Biochemist: The target is a DUF3168 domain-containing protein: MSDNRDLYIEEGITNAVKILLTGRVNELLGESEFQIAPLEFSDRWSAAPAGVGAVAPVLRLSECERAEKERIVRLDAYSLTIRLVIPEGPDSERNAYAYGAVIGKALAEDPTLGGVVDRAVLTAKKYISPKTAFNGEGWEAVFTLRLTTEGMTV

The starting design is a 92-residue minibinder: SENFPELDEVDSSDYEGDPDFRAFMRDLRRIARKLNREFDAEQEEIMAEEGLGMAYYRREKRKFRRELIKLGKKRIRRMMNRLRNARILRGE

Here is the predicted structure of the unmutated complex.
């Protein structure tokens, strides 16, 4: 099979989003008048569970649409979701909204994700209330990004 | 010519020893050469069919080469940015 993975774009997108979330987003969260847990990724070389005073985002890069724009130009569009499970408590709903606002602001400041893509846009925010209070569940937030790149047709 | 020396105008000195970057550059130049040969083959057919001469070819080739180099440089910068991010996440 011809390997168009020579671009490494999907890993590159995922890594750029991780850096946005743990970098600029966490800076903005720390500047908030509210105590909002920072974002951390738990991976195999980190022994600390992500639940100790932090929220662990789940990233899913779920779609790539490809279109040729011109003779040698290909336009690729990706869809990536960021899912947060916010800790239960009296501020859970407010904190869900705060994550959405801060992520939107961070993307507006850096719409190319440090030059990894041509454009990254927050296209959807979804907030999911817990079903019952006695389950100990907090709010959930799902944010959808659309990311586009121009490349050479292969 | 087919080596596209304009691609070296991008400052890639921090990545020249990186095997992933070197593999990327080899593939990029291979793709660029392939596209260049396909362009010439298509233009040869058009020129024969429509009786077009070297002035036509030079104009079209200049446009094609300019775009190819522009896209190539963009891909090089994007690849360097991706490698930078990978290094950050590894703690380098």

How does it sit on the target?

Structural biologist: The structures are computed rather than measured, so every effect on binding is a prediction. The binder uses helices 2 and 3. Its L28, I31, L35, F64, L68 and L71 cover a hydrophobic patch around target I72, M152 and V154. Binder K74 and R78 form salt bridges with target D118, K74 also with target E150, and R75 with target D6. Further along helix 3, N81, R82 and R84 hydrogen-bond to the target backbone, while N85, I88 and L89 gather around target I19.

Biochemist: Is the F64H+R84I+I88W design going to bind the target worse?

Structural biologist: Yes, it is predicted to bind far worse. On helix 3, H64 still meets target I72 and W88 still meets target I19, but I84 loses arginine's hydrogen bond to the target G114 backbone. Binder N81 also lets go of target G115, and R75 of target D6. These polar losses may matter, though no single substitution can be blamed. The start remains the current lead.

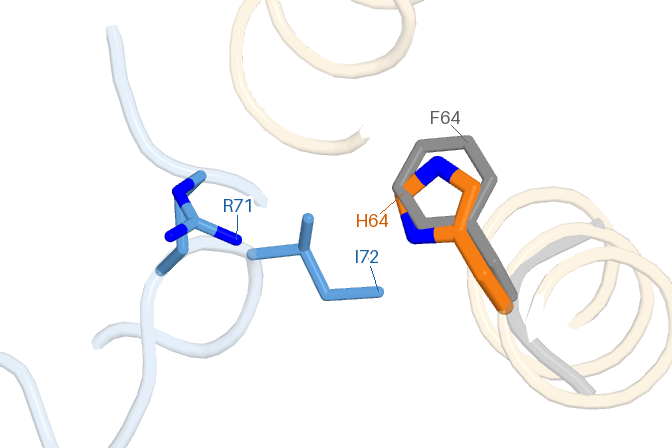
F64H beside target R71 and I72, with the old side chain gray, the new one orange and target residues blue. Throughout, dashed lines are the polar contacts of just the one model drawn; the text counts only contacts that most of the models share.

Biochemist: Does N85F undermine what the current lead already does well?

Structural biologist: Yes, it undermines predicted binding. On helix 3, asparagine touches target I19, and phenylalanine adds target A16, G114 and V116. However, binder N81 and R84 lose their hydrogen bonds to target G115 and G114, respectively. The ring may crowd that loop, so N85 stays.

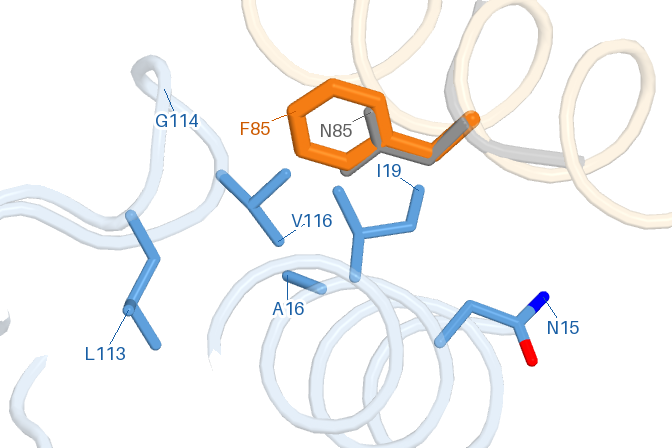
N85F among target N15, A16, I19, G114 and V116.

Biochemist: Is binding lost with A86S?

Structural biologist: No, it is preserved in the model. This helix 3 alanine only grazes target N15, and serine makes no lasting contact. Binder R75 slips off target M152 at no evident cost. The substitution is not kept.

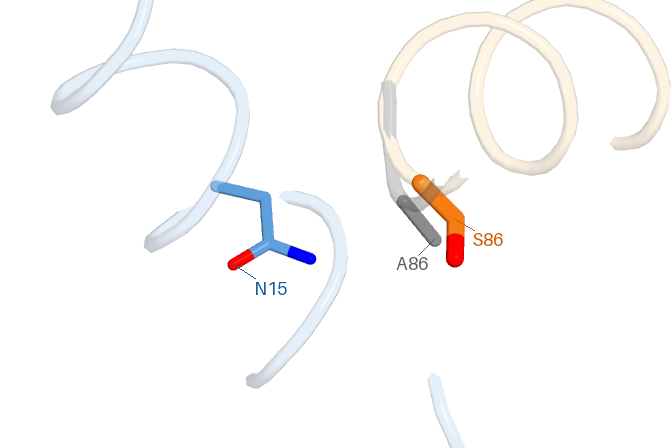
A86S near target N15.

Biochemist: Does R75M lose or gain affinity relative to the current lead?

Structural biologist: It gains predicted affinity. This helix 3 position gives up its salt bridge with target D6, keeps target M152 and adds G151. Binder I31 and A32 now reach target M152 too, and L71 reaches target G151, although R78 loses a hydrogen bond to target V116. A flexible, uncharged side chain probably suits the edge of this hydrophobic patch. This design becomes the current lead.

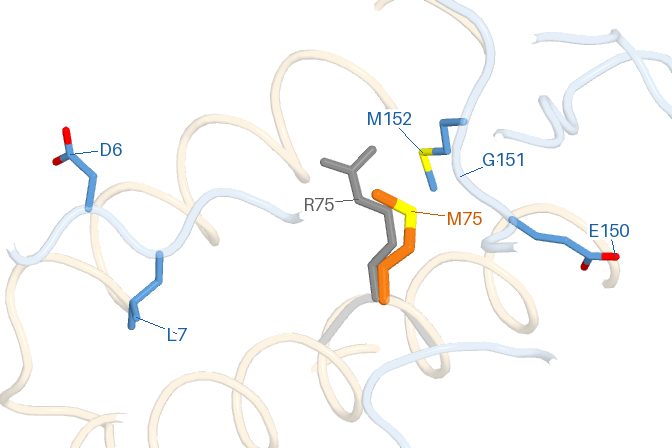
R75M with target D6, L7, E150, G151 and M152.

Biochemist: Is M75F, at the same position, going to bind worse?

Structural biologist: Yes, the prediction is worse. Phenylalanine keeps target G151 and M152 and adds E150, but binder A32 and L35 lose target M152, and L68 loses target I72. Hydrophobicity alone seems insufficient: a rigid ring may disrupt packing that methionine can adapt to. M75 stays.

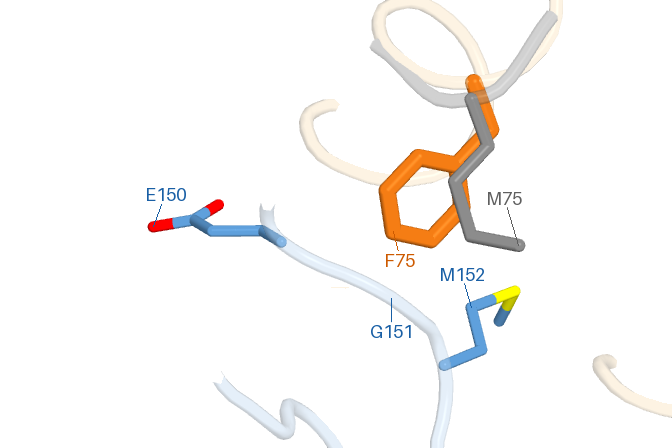
M75F against target E150, G151 and M152.

Biochemist: Does L35M undermine the current lead?

Structural biologist: Yes, modelled binding weakens. Both side chains reach from helix 2 to target I72 and M152, so the contacts do not explain the decline. Leucine is retained.

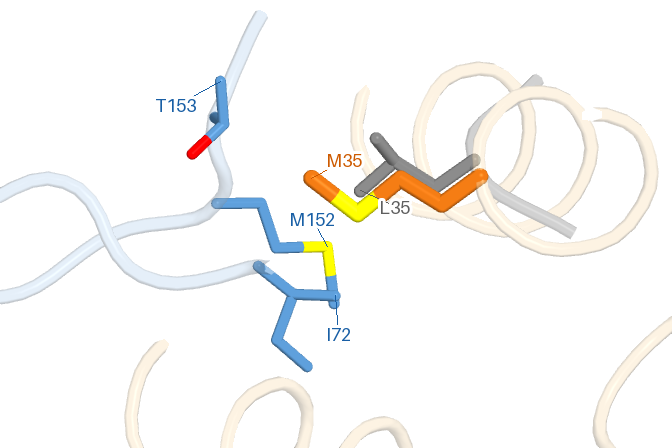
L35M beside target I72, M152 and T153.

Biochemist: Is binding lost with A41E?

Structural biologist: No, it is expected to hold. Neither alanine nor glutamate engages the target from this helix 2 position, and the current lead is unchanged.

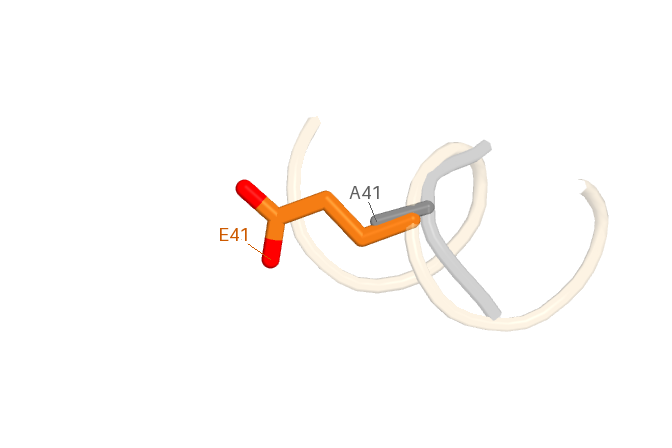
A41E, with no target residue close enough to be drawn.

Biochemist: Which way does affinity move with K34R+F39H+R90F?

Structural biologist: Neither gain nor loss is predicted. On helix 2, K34 only brushes target V154, whereas R34 rests against it and hydrogen-bonds to the target T153 backbone. H39 loses phenylalanine's contact with target R71. On helix 3, F90 skims target R5 and N15, where arginine has no stable contact. The effects may cancel or each be small, and none of the three is carried forward.

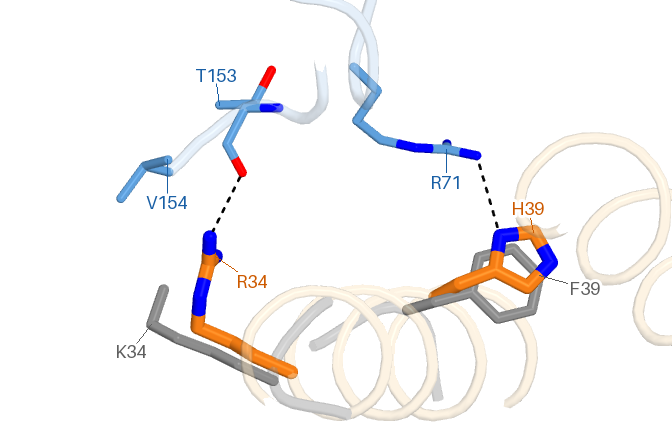
K34R+F39H with target R71, T153 and V154.

Biochemist: Will D20P+I31N+R82I bind the target worse?

Structural biologist: No, it is predicted to bind better. On helix 2, D20 hardly reaches target L7, while P20 lies against target Y8. Position 31 trades target M152 for R5 and V154. On helix 3, I82 keeps arginine's contacts with target I9, G12 and V116 and adds Y8, although binder R84 loses its hydrogen bond to target G114. Nonpolar packing around the tyrosine plausibly helps, but the credit cannot be divided. All three substitutions enter the current lead.

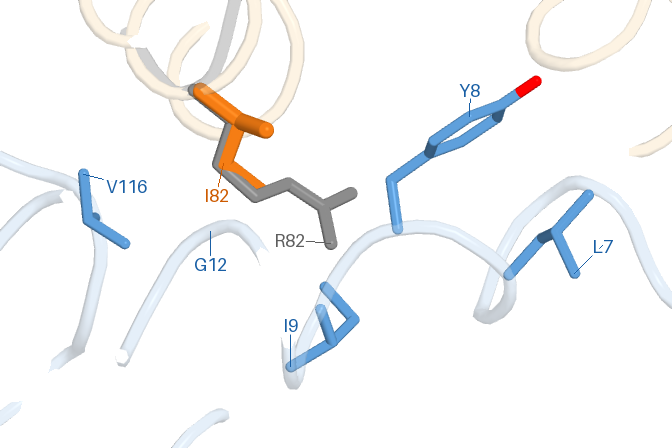
R82I among target L7, Y8, I9, G12 and V116.

Biochemist: Does E38V+I82L+N85V undermine what that design does well?

Structural biologist: Yes, it undermines computed binding. V38 on helix 2 loses a faint contact with target V154. On helix 3, V85 adds target N15 and V116 to I19, but L82 loses target Y8. Binder P20 also leaves that tyrosine, and K74 loses its salt bridge with target D118. Those losses may outweigh the added packing, though no substitution is isolated. The current lead stands.

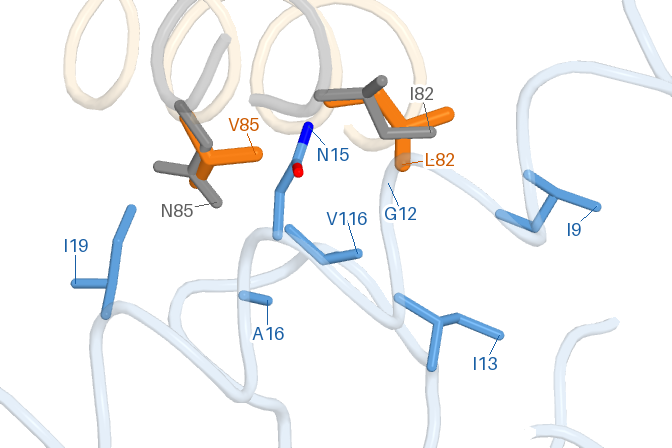
I82L+N85V with target I9, G12, N15, I19 and V116.

Biochemist: Does K34L cost any binding?

Structural biologist: No, predicted binding is preserved. Lysine on helix 2 leans on target V154 in the current lead, and leucine scarcely reaches it, suggesting that this contact contributes little. K34 stays.

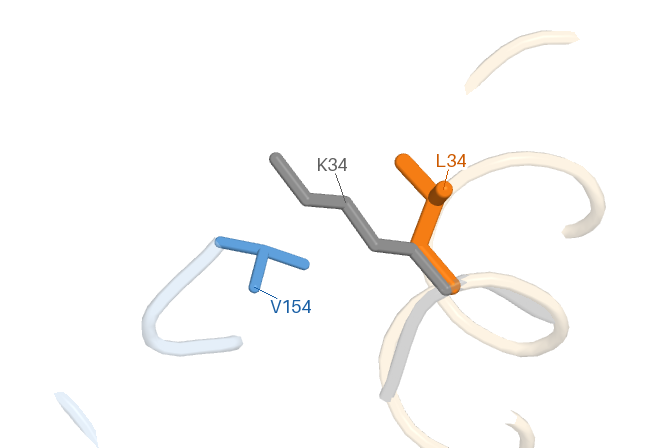
K34L near target V154.

Biochemist: Does A23R lose or gain affinity?

Structural biologist: Neither, by the prediction. Alanine on helix 2 touches target N4, whereas arginine hydrogen-bonds to that residue's backbone and forms a salt bridge with target D6. Meanwhile, binder P20 and M79 lose target Y8. The new polar contacts may only offset the lost packing, and A23 is retained.

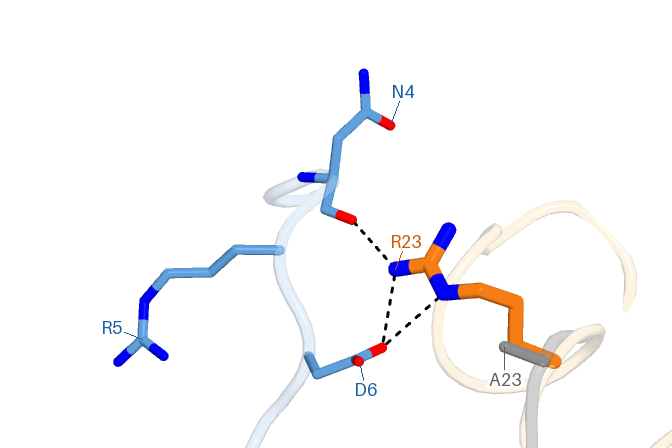
A23R beside target N4, R5 and D6.

Biochemist: Is the S12T design going to bind worse?

Structural biologist: No, it is expected to bind about equally. This binder loop position has no persistent target contact with either side chain, and the current lead keeps serine.

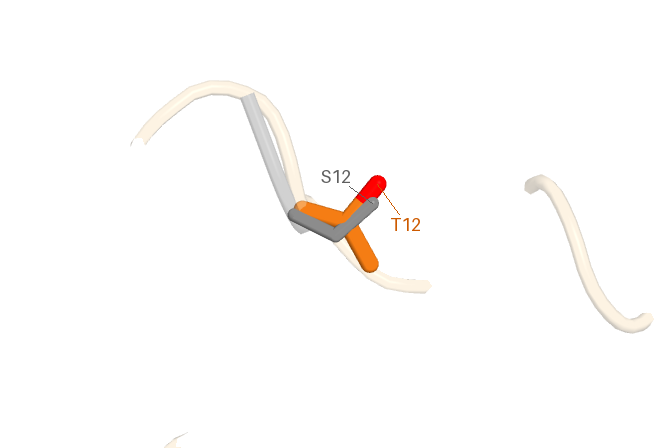
S12T, with no target residue near enough to show.

Biochemist: Does D27S+L35M+N81H undermine the current lead?

Structural biologist: Yes, predicted binding suffers. On helix 2, S27 escapes the nearby like charge of target D3 but forfeits aspartate's hydrogen bonds and packing with target N4. M35 keeps leucine's contacts with target I72, M152 and V154. On helix 3, H81 retains the backbone hydrogen bond to target G114 but loses the one to G115. L35M is unfavorable alone in an earlier design, so it may contribute alongside the missing bonds. None is kept.

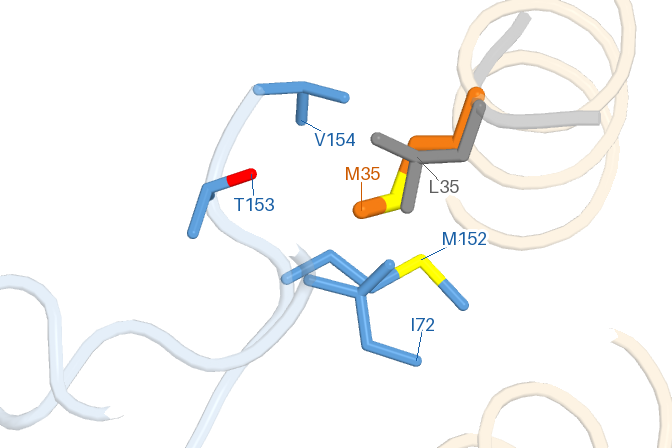
L35M with target I72, M152, T153 and V154.

Biochemist: Is binding lost with A32I?

Structural biologist: No, the model preserves it. Both residues contact target M152 from helix 2. Binder N31 exchanges packing against target V154 for a backbone hydrogen bond to T153, and binder F64 picks up target R71. The extra bulk seems tolerated without benefit, so A32 stays.

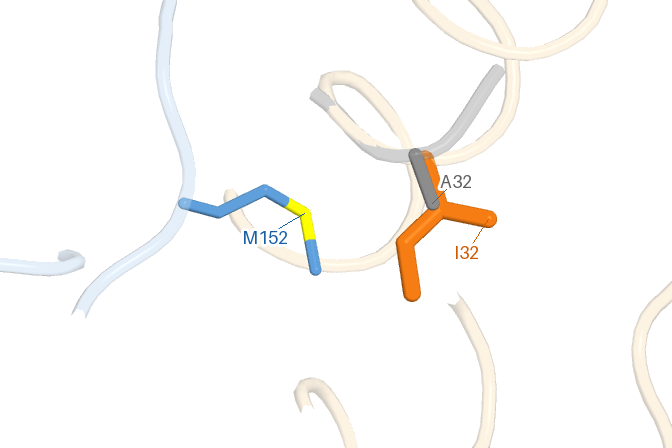
A32I against target M152.

Biochemist: Does affinity rise or fall with E38K?

Structural biologist: Predicted affinity stays about level. Glutamate on helix 2 only brushes target V154, and lysine finds no steady partner, which probably explains why reversing the charge matters so little. E38 remains.

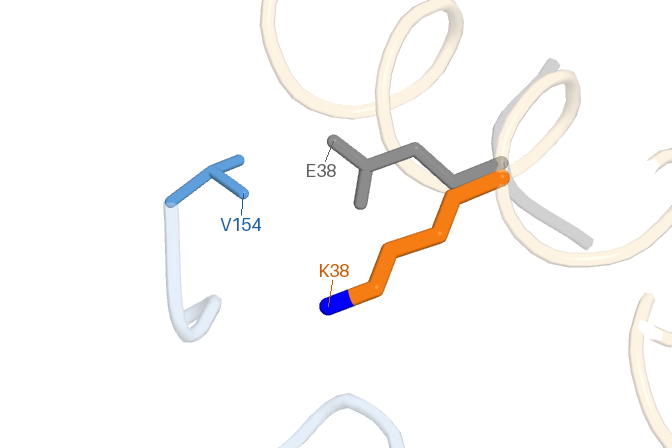
E38K near target V154.

Biochemist: Will G72A bind the target worse?

Structural biologist: No, about equally in the model. Glycine and alanine both sit on helix 3 at the fringe of target M152. Binder A32 and L68 lose contact with that methionine without an evident penalty. The substitution is not carried forward.

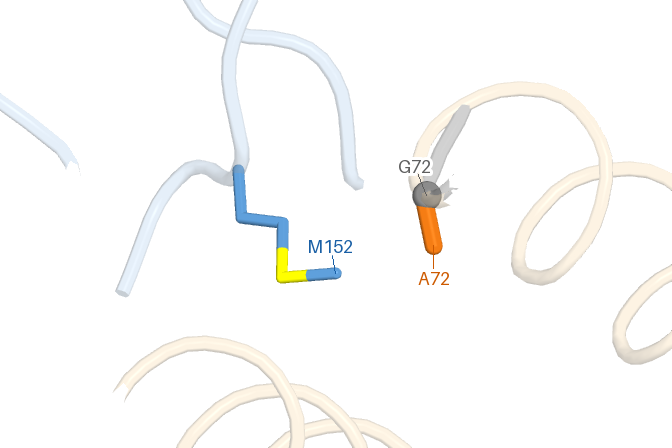
G72A beside target M152.

Biochemist: Which design is best overall?

Structural biologist: The one carrying D20P+I31N+R75M+R82I, which has a confidently modelled interface and is predicted to bind far better than the start. Its sequence is: SENFPELDEVDSSDYEGDPPFRAFMRDLRRNARKLNREFDAEQEEIMAEEGLGMAYYRREKRKFRRELIKLGKKMIRRMMNILRNARILRGE

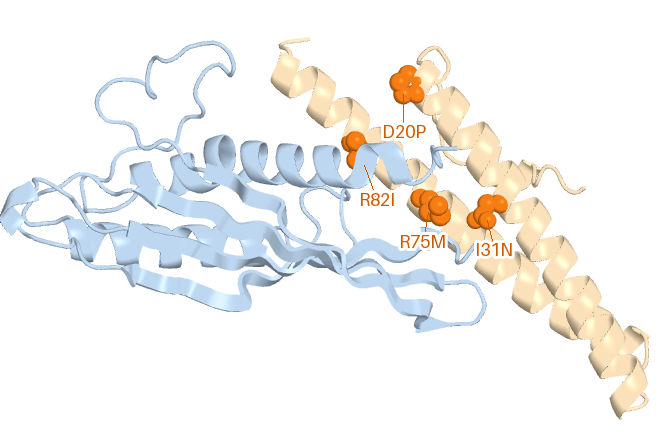
The whole final complex, with the target pale blue, the binder pale orange and side chains that differ from the start as orange spheres.

Biochemist: What does this target want from a binder?

Structural biologist: The predictions favor two hydrophobic patches supported by polar contacts. Binder L28, A32, L35, F64, L68, L71 and M75 cover the region around target I72 and M152. Single substitutions give the clearest evidence here: methionine is preferred to arginine or phenylalanine at 75, and leucine to methionine at 35. At the other patch, binder P20, M79 and I82 surround target Y8. Proline at 20 and isoleucine at 82 are favored together with asparagine at 31, though only as a set.

The favored designs also keep positive side chains at binder 74 and 78, facing target D118 and E150, and asparagine at 81 for the backbone of target G114 and G115. In the best design, binder D27 hydrogen-bonds to target N4, while N85 and L89 rest on target I19.

The predictions argue against phenylalanine at binder 75 or 85, where added contacts come at the expense of neighboring ones, and against combinations that strip away those polar contacts or the packing on target Y8. Substitutions at peripheral binder positions such as 12, 38, 41 and 86 offer little expected gain.